Designing a minibinder against a cupin barrel protein

The target was a Cupin 2 conserved barrel domain-containing protein from a Gammaproteobacteria bacterium. Its binding site combined several strands with neighbouring loops and short helices, and offered both nonpolar surface and acidic side chains. Every structure and binding effect described here was computed, and nothing was measured.

Target sequence: MGVTVEKVGFSSREEAILIAKSEGHFNRDGAMKSGDLEDIHWHKTGLHIYVLSGTFETLDVESARTLVAGRGDLIKIPRRTLHAACCPDPSTYLVGFESEDAARNFRPELPEDLYKNA

Starting binder, 91 residues: MLFSLMRRNRERDGSSPKLDYVKVLLLRYIFRRKGSREIEEALRSFAELSDEEVDELTREILRREGMEEKYEEFREEFRRFFRVLREVVRQ

Predicted complex (target, then binder):
């Protein structure tokens, strides 16, 4: 139910694109600089992250586990899943979105919005 | 790992959305100070804190969040979270 990392073994951006397309996903390139971090947040739609270079560390809040992904690994982040991310090294990746509309509306949501009515 | 058990205990122990939010506040505090790789070690260290030390940490976390005035609102939930954390760590 939380964040997962699968060691898929793709070796190129083109291969990752083919995998994303086989799942019906709209894809987009991404990058993070060394030391970049994304604080704890969630999204209304799920996403897949295909790591092409560097190291992508994802904190899964539900389990309090940090998952480490490198080249050829696929990170899956379900909708409404609290997570954080950081990249100790410069990293590049491909993102697979459920649809072009999901990609267009993609944004970080505040954790407080899950618990606002508590 | 540690928190998967705490997630399931929420349903059995009558936990609240505030207890879930306390988890977020604590993990954010650790993540911002130590990064992603020291989360488990920090939580194990926190499980050794006394109730008085938990109260002090609660104030610090809330101060950093700009929520110090809400200490009385959150004090019991932080203590409750730490009791669960201690139980999980001891297993």
């Amino acid at each position: 139910m939380g964040v997962t990392v699968e060691k898929v073994g793709f070796s190129s951006r083109e291969e990752a694109i083919l995998i994303a397309k086989s799942e019906g996903h709209f894809n987009r390139d991404g990058a993070m600089k060394s030391g970049d971090l994304e604080d704890i947040h969630w999204h209304k739609t799920g996403l897949h992250i295909y790591v092409l270079s560097g190291t992508f560390e994802t904190l899964d809040v539900e389990s309090a586990r940090t998952l480490v992904a490198g080249r050829g690994d696929l990170i899956k982040i379900p909708r409404r899943t609290l997570h954080a991310a950081c990249c100790p090294d410069p990293s590049t990746y491909l993102v697979g979105f459920e649809s072009e509309d999901a990609a267009r509306n993609f944004r970080p949501e505040l954790p407080e919005d899950l618990y606002k009515n508590a | 790992m540690l928190f998967s058990l705490m997630r399931r205990n929420r349903e059995r122990d009558g936990s609240s959305p505030k207890l879930d939010y306390v988890k977020v506040l604590l993990l954010r505090y650790i993540f911002r100070r130590k990064g992603s790789r020291e989360i488990e070690e920090a939580l194990r260290s926190f499980a050794e804190l006394s109730d008085e030390e938990v109260d002090e940490l609660t104030r610090e976390i809330l101060r950093r969040e700009g929520m110090e005035e809400k200490y009385e609102e959150f004090r019991e939930e932080f203590r409750r979270f730490f009791r669960v954390l201690r139980e999980v760590v001891r297993q």

The binder met the site mainly through its second helix, with help from the first helix and the loop after the second. Each design was made from the best one so far, called the working design, and compared with it. Below, target residues are always marked as such, and all others belong to the binder.

The first design carried F31->W in the second helix, and the swap was predicted to improve binding. F31 had rested against target L37 and A84. Tryptophan kept those neighbours, reached target L59, A85 and C86, and formed a hydrogen bond to the backbone of target E38. Its larger ring probably filled this mostly nonpolar patch better, while offering an NH donor that phenylalanine lacks. W31 entered the working design.

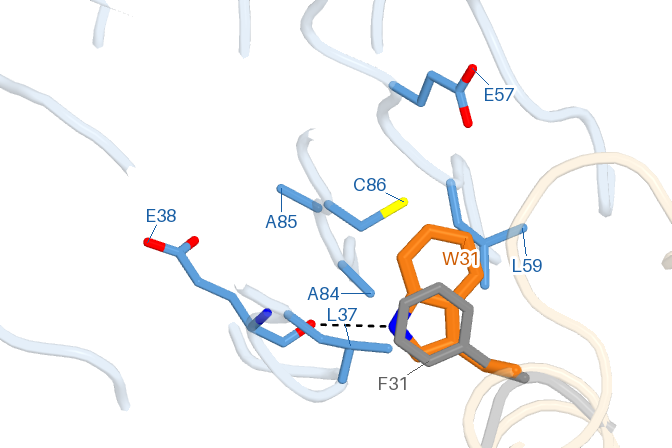
F31->W beside target L37, E38, L59 and A84 to C86, with the old side chain gray, the new one orange and target residues blue. Each close-up shows one of several predicted models, with close polar atoms joined by dashes; the discussion ignores those that don't recur across predictions.

Next came M1->S at the N terminus and I39->V in the third helix, which left predicted binding essentially unchanged. M1 had touched target R65 at the start, but by now neither residue at position 1 held a lasting contact. I39 had only grazed target L59, A64 and T66, whereas the smaller valine settled against target L59. That contact brought no evident benefit, and the pair was set aside.

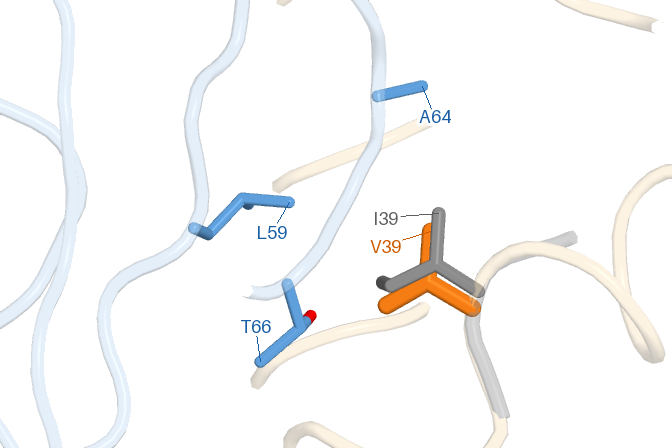
I39->V with target L59, A64 and T66.

Combining L27->Y in the second helix with I39->R gave a large predicted loss. L27 had lain against target V61 and A64, and I39 was near the same largely nonpolar surface. The new binder could not be placed reliably, so its contacts were unknown. A bulky polar ring and a long charged chain might each have been hard to accommodate there.

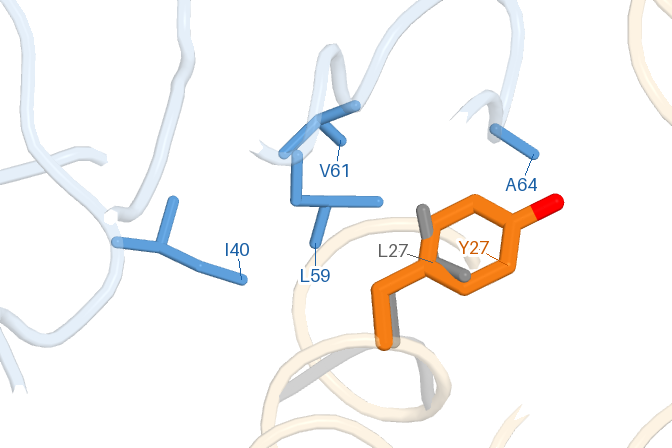
L27->Y with target I40, L59, V61 and A64.

P17->K and V24->W, both in the second helix, were predicted to impair binding severely. Lysine leaned on target Y115, which proline had only brushed. Tryptophan kept the contacts of V24 with target P111 and Y115 and added target L82. D20 gained a hydrogen bond to target Y115, but Y21 lost its contact with that ring, and S36 no longer nestled against target E57. The added bulk may have shifted the helix, though neither swap was tested alone.

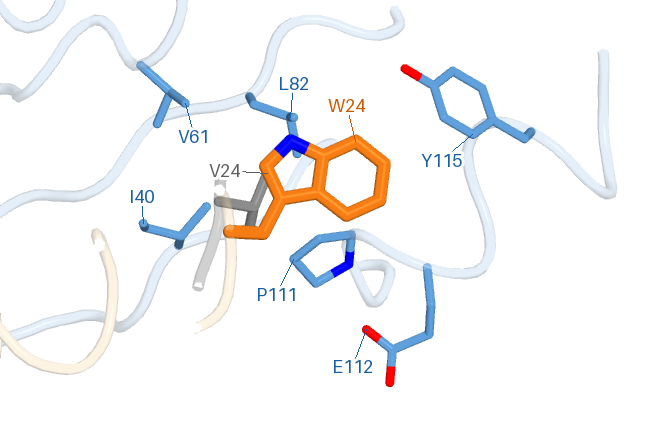
V24->W with target L82, P111 and Y115 among its neighbours.

With K23->H in the second helix, predicted binding stayed about level. Lysine had donated a hydrogen bond to the backbone of target E62. Histidine bonded to the backbone of target V61 instead and lay against that residue, while P17 picked up target A118. One backbone bond seemed to substitute for another, and the working design kept K23.

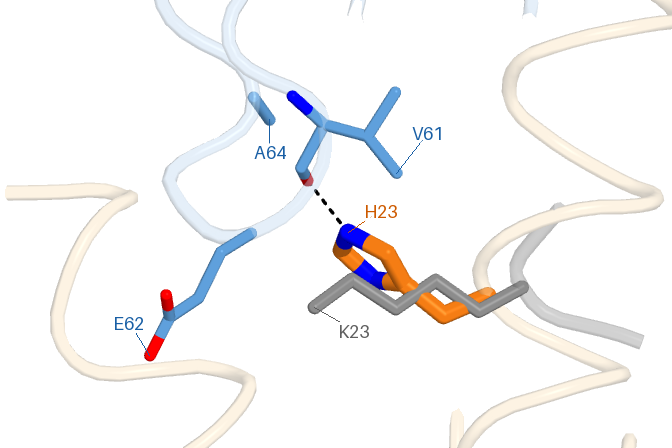
K23->H with target V61, E62 and A64.

The pair D20->E and L27->F, both in the second helix, produced a predicted loss. The partners stayed the same: target Y115 for position 20, and target V61 and A64 for position 27. Elsewhere, Y21 slipped off target Y115 and S36 packed less closely with target T66. Larger side chains may have reached the same partners at the expense of the surrounding fit.

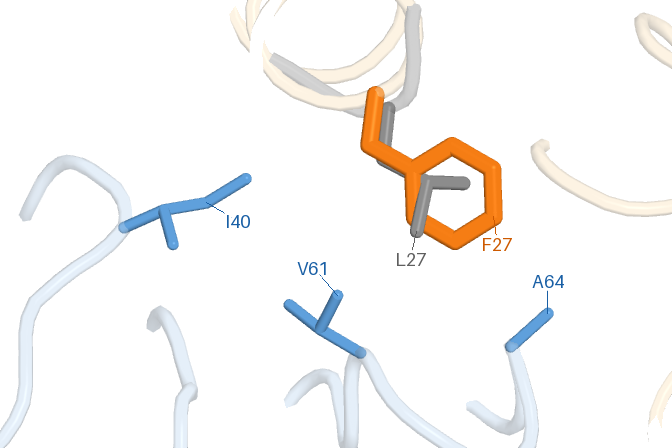
L27->F with target I40, V61 and A64.

A design with K23->L, R32->V and I39->T was predicted to impair binding greatly. Leucine could not make the backbone hydrogen bond to target E62 and only skimmed target V61. Valine, in the second helix, gave up the salt bridge from R32 to target D39 and found no regular partner. Threonine touched target L59. The vanished polar links were a plausible cause, but the swaps could not be judged separately.

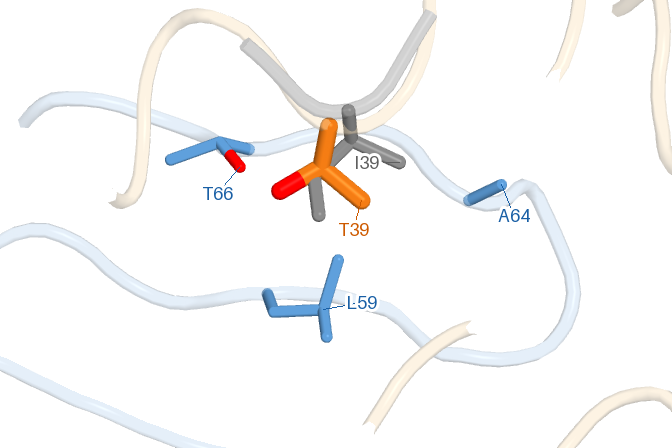
I39->T with target L59, A64 and T66.

D20->A, V24->S and I39->M together also brought a large predicted loss. No dependable arrangement of the complex emerged. D20 and V24 had both touched target Y115, and V24 also met target P111, so shortening them may have left those rings poorly covered. The part played by methionine was unknown.

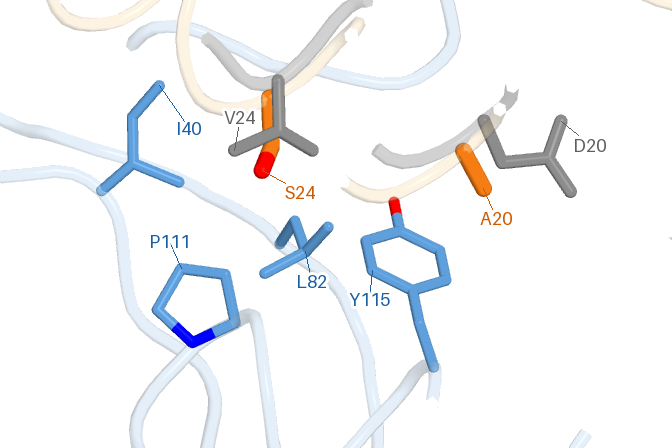
V24->S and D20->A with target I40, L82, P111 and Y115.

In the first helix, F3->L made no appreciable difference to predicted binding. Phenylalanine had covered target S63 and A64, while leucine reached only the alanine. An aromatic ring therefore seemed unnecessary here, although the working design retained it.

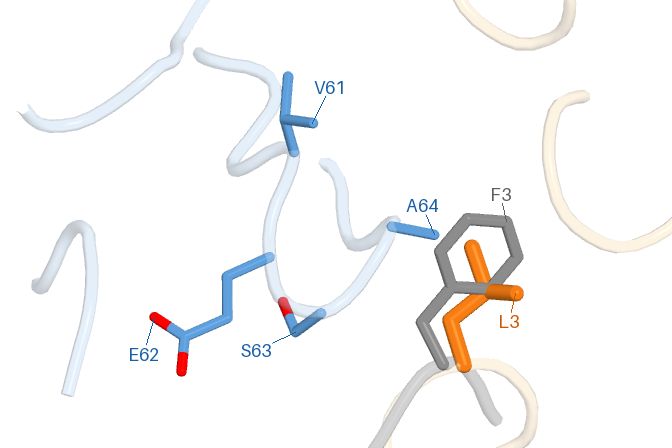
F3->L with target V61, E62, S63 and A64.

The following design joined M1->S, F3->M and K23->H, for a predicted gain. Serine came lightly into touch with target S63, the flexible methionine preserved the contacts of F3 with target S63 and A64, and histidine again moved the backbone hydrogen bond from target E62 to V61. K23->H had been neutral alone and M1->S neutral alongside I39->V, but F3->M was never isolated. The gain thus belonged to the combination, and all three swaps entered the working design.

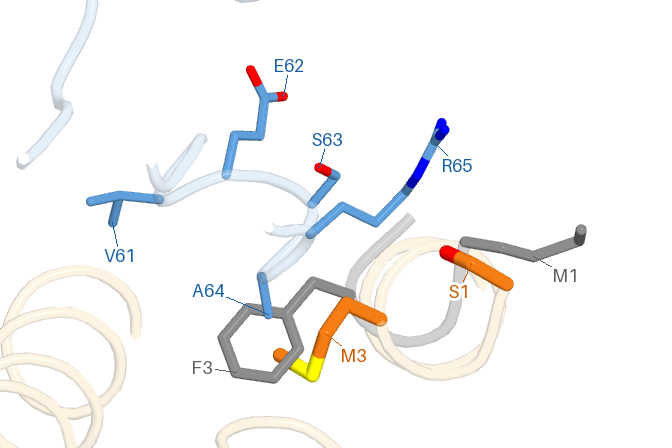
F3->M and M1->S with target V61 to R65.

N9->K in the first helix, with K18->I and L19->R in the second, was predicted to impair binding sharply. None of these positions engaged the target before or after, and the only interface change was that H23 drew against target V61. The contacts did not explain the result. An effect on the binder's own fold was one possibility.

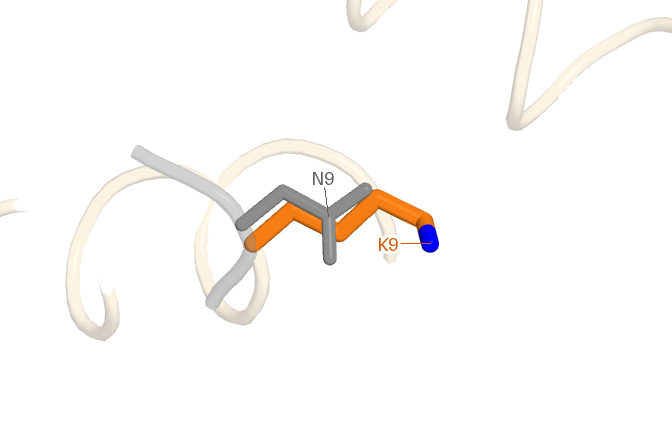
N9->K, with no target residue near enough to be drawn.

A predicted loss followed R28->I in the second helix and S36->P in the loop beyond it. R28 had touched target D39 and formed a salt bridge with target E112, whereas isoleucine turned to target I40 and P111. Proline kept the backbone hydrogen bond to target T66 and added contact with target C86, but could not reproduce serine's hydrogen bond to target E57. Y21 also lost its bond to target E112, V24 moved from target P111 to L82, and E65 no longer sat near the like charge of target E112. The new nonpolar contacts apparently did not repay the lost bonds to acidic groups.

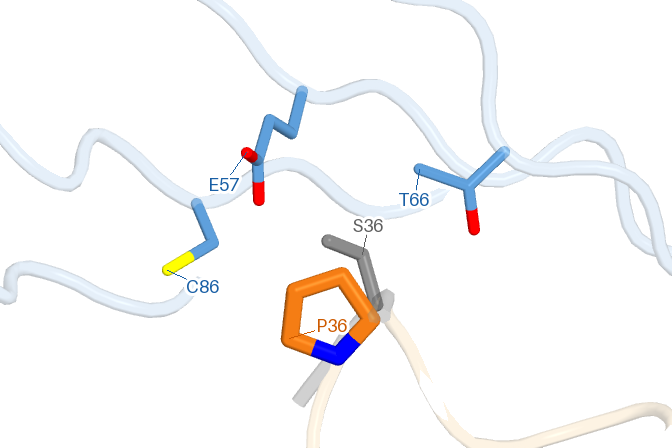
S36->P with target E57, T66 and C86.

For R7->K in the first helix, the predicted effect was neutral. Arginine had only fleetingly met target E62 in this working design, while lysine formed a salt bridge with it. Exposed salt bridges compete with water and often add little, which may have been the case here. R7 stayed.

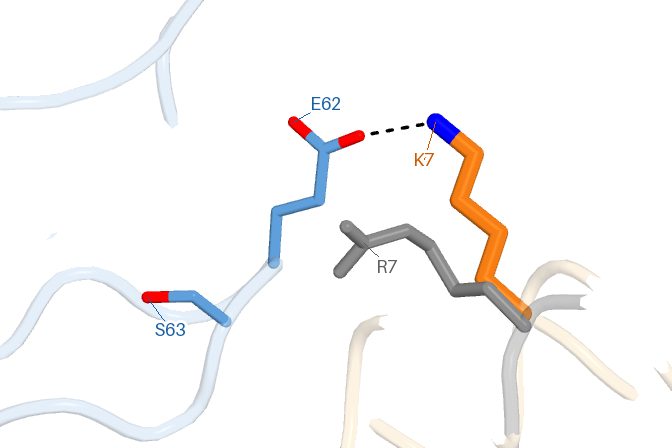
R7->K with target E62 and S63.

I39->V together with F74->Y, in the fifth helix, was predicted to improve binding. Position 39 exchanged isoleucine's contact with target A64 for valine's with target L59, and position 74 stayed clear of the interface with either ring. Since I39->V had been neutral with a different partner and background, the gain could have come from the tyrosine acting within the binder, from the valine in its new setting, or from both. Both joined the working design.

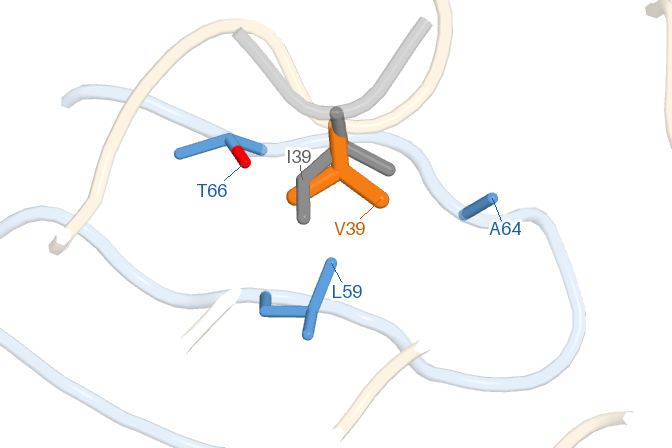
I39->V with target L59, A64 and T66.

On its own, S36->I caused a large predicted loss. Isoleucine kept the backbone bond to target T66 and spread over target E57, L59, T66, A85 and C86, but the hydrogen bond to target E57 disappeared. W31 lost both its bond to the backbone of target E38 and its contact with target A85. R28 switched its salt bridge from target E112 to D39, while M3 gained target E62 and V24 gained target I40. The branched side chain probably intruded on the patch used by W31. Like proline, it also lacked the hydroxyl that suited target E57.

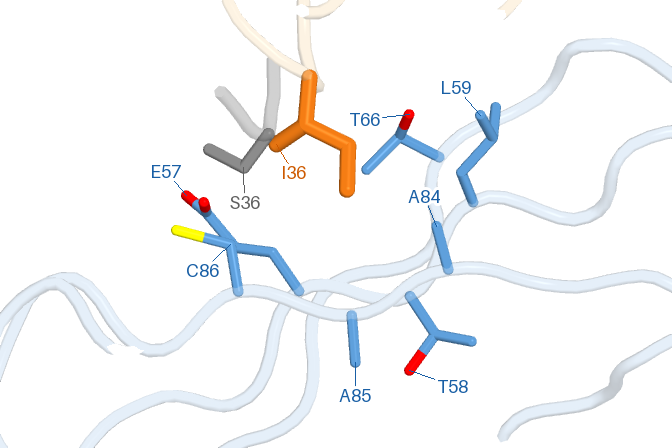
S36->I with target E57, L59, T66, A85 and C86 among its neighbours.

The loop swap E38->N was predicted to impair binding. Neither side chain had a persistent target partner, so the contacts offered no explanation. The glutamate may have helped to organise the loop or the start of the third helix.

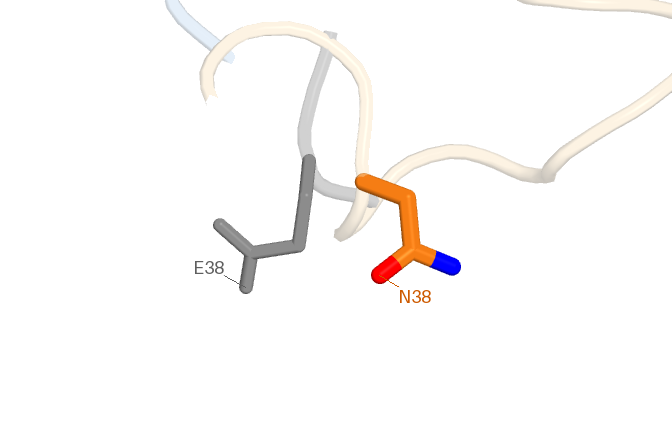
E38->N, with no target residue within drawing range.

Y21->W, R28->E and R32->F, all in the second helix, led to a large predicted loss. Tryptophan kept tyrosine's contacts with target E112 and Y115 and added target P111, but dropped the hydrogen bond to target E112. Glutamate gave up the salt bridge to target E112, touched target I40 and placed a negative charge near target D39. Phenylalanine lay against target L37 and D39 with no salt bridge. P17 also left target A118, and E65 moved away from target E112. Taken together, the swaps probably made the helix a poor electrostatic match for this acidic surface.

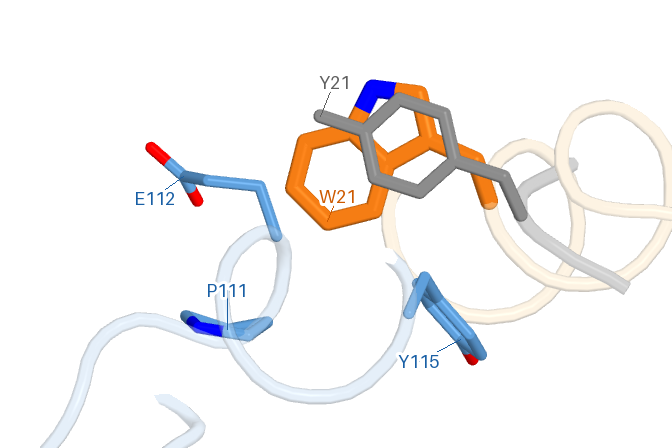
Y21->W with target P111, E112 and Y115.

The best design overall carried M1->S, F3->M, K23->H, F31->W, I39->V and F74->Y. It showed a large predicted gain over the start, and its interface was modelled with confidence.

Final binder: SLMSLMRRNRERDGSSPKLDYVHVLLLRYIWRRKGSREVEEALRSFAELSDEEVDELTREILRREGMEEKYEEYREEFRRFFRVLREVVRQ

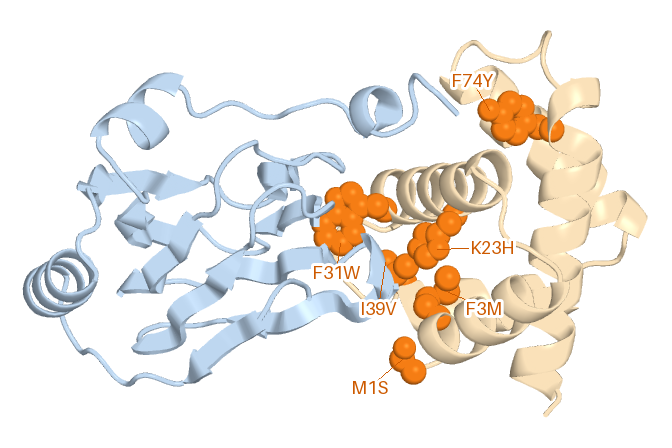
The whole final complex, with the target pale blue, the binder pale orange and side chains that differ from the start as orange spheres.

The predictions favored an interface built around the second helix. The clearest preference was tryptophan at 31, covering target L37, L59 and A84 to C86 while bonding to the backbone of target E38. Next to it, they favored a small serine at 36, bonded to target E57 and T66. They also supported, on evidence from combined swaps, R28 and Y21 facing target E112, R32 facing target D39, and moderately sized side chains at 20, 24 and 27 against target Y115, P111, V61 and A64.

The edges were more tolerant, accepting several nonpolar residues at 3, either basic residue at 7, lysine or histidine as a donor at 23, and isoleucine or valine at 39. The predictions disfavored bulk at 36, and combinations that put aromatic rings at 24 or 27 or traded bonds to the target's acidic groups for nonpolar contact or like charge. They also favored caution at positions that never touched the target, since changes there could still cost predicted binding.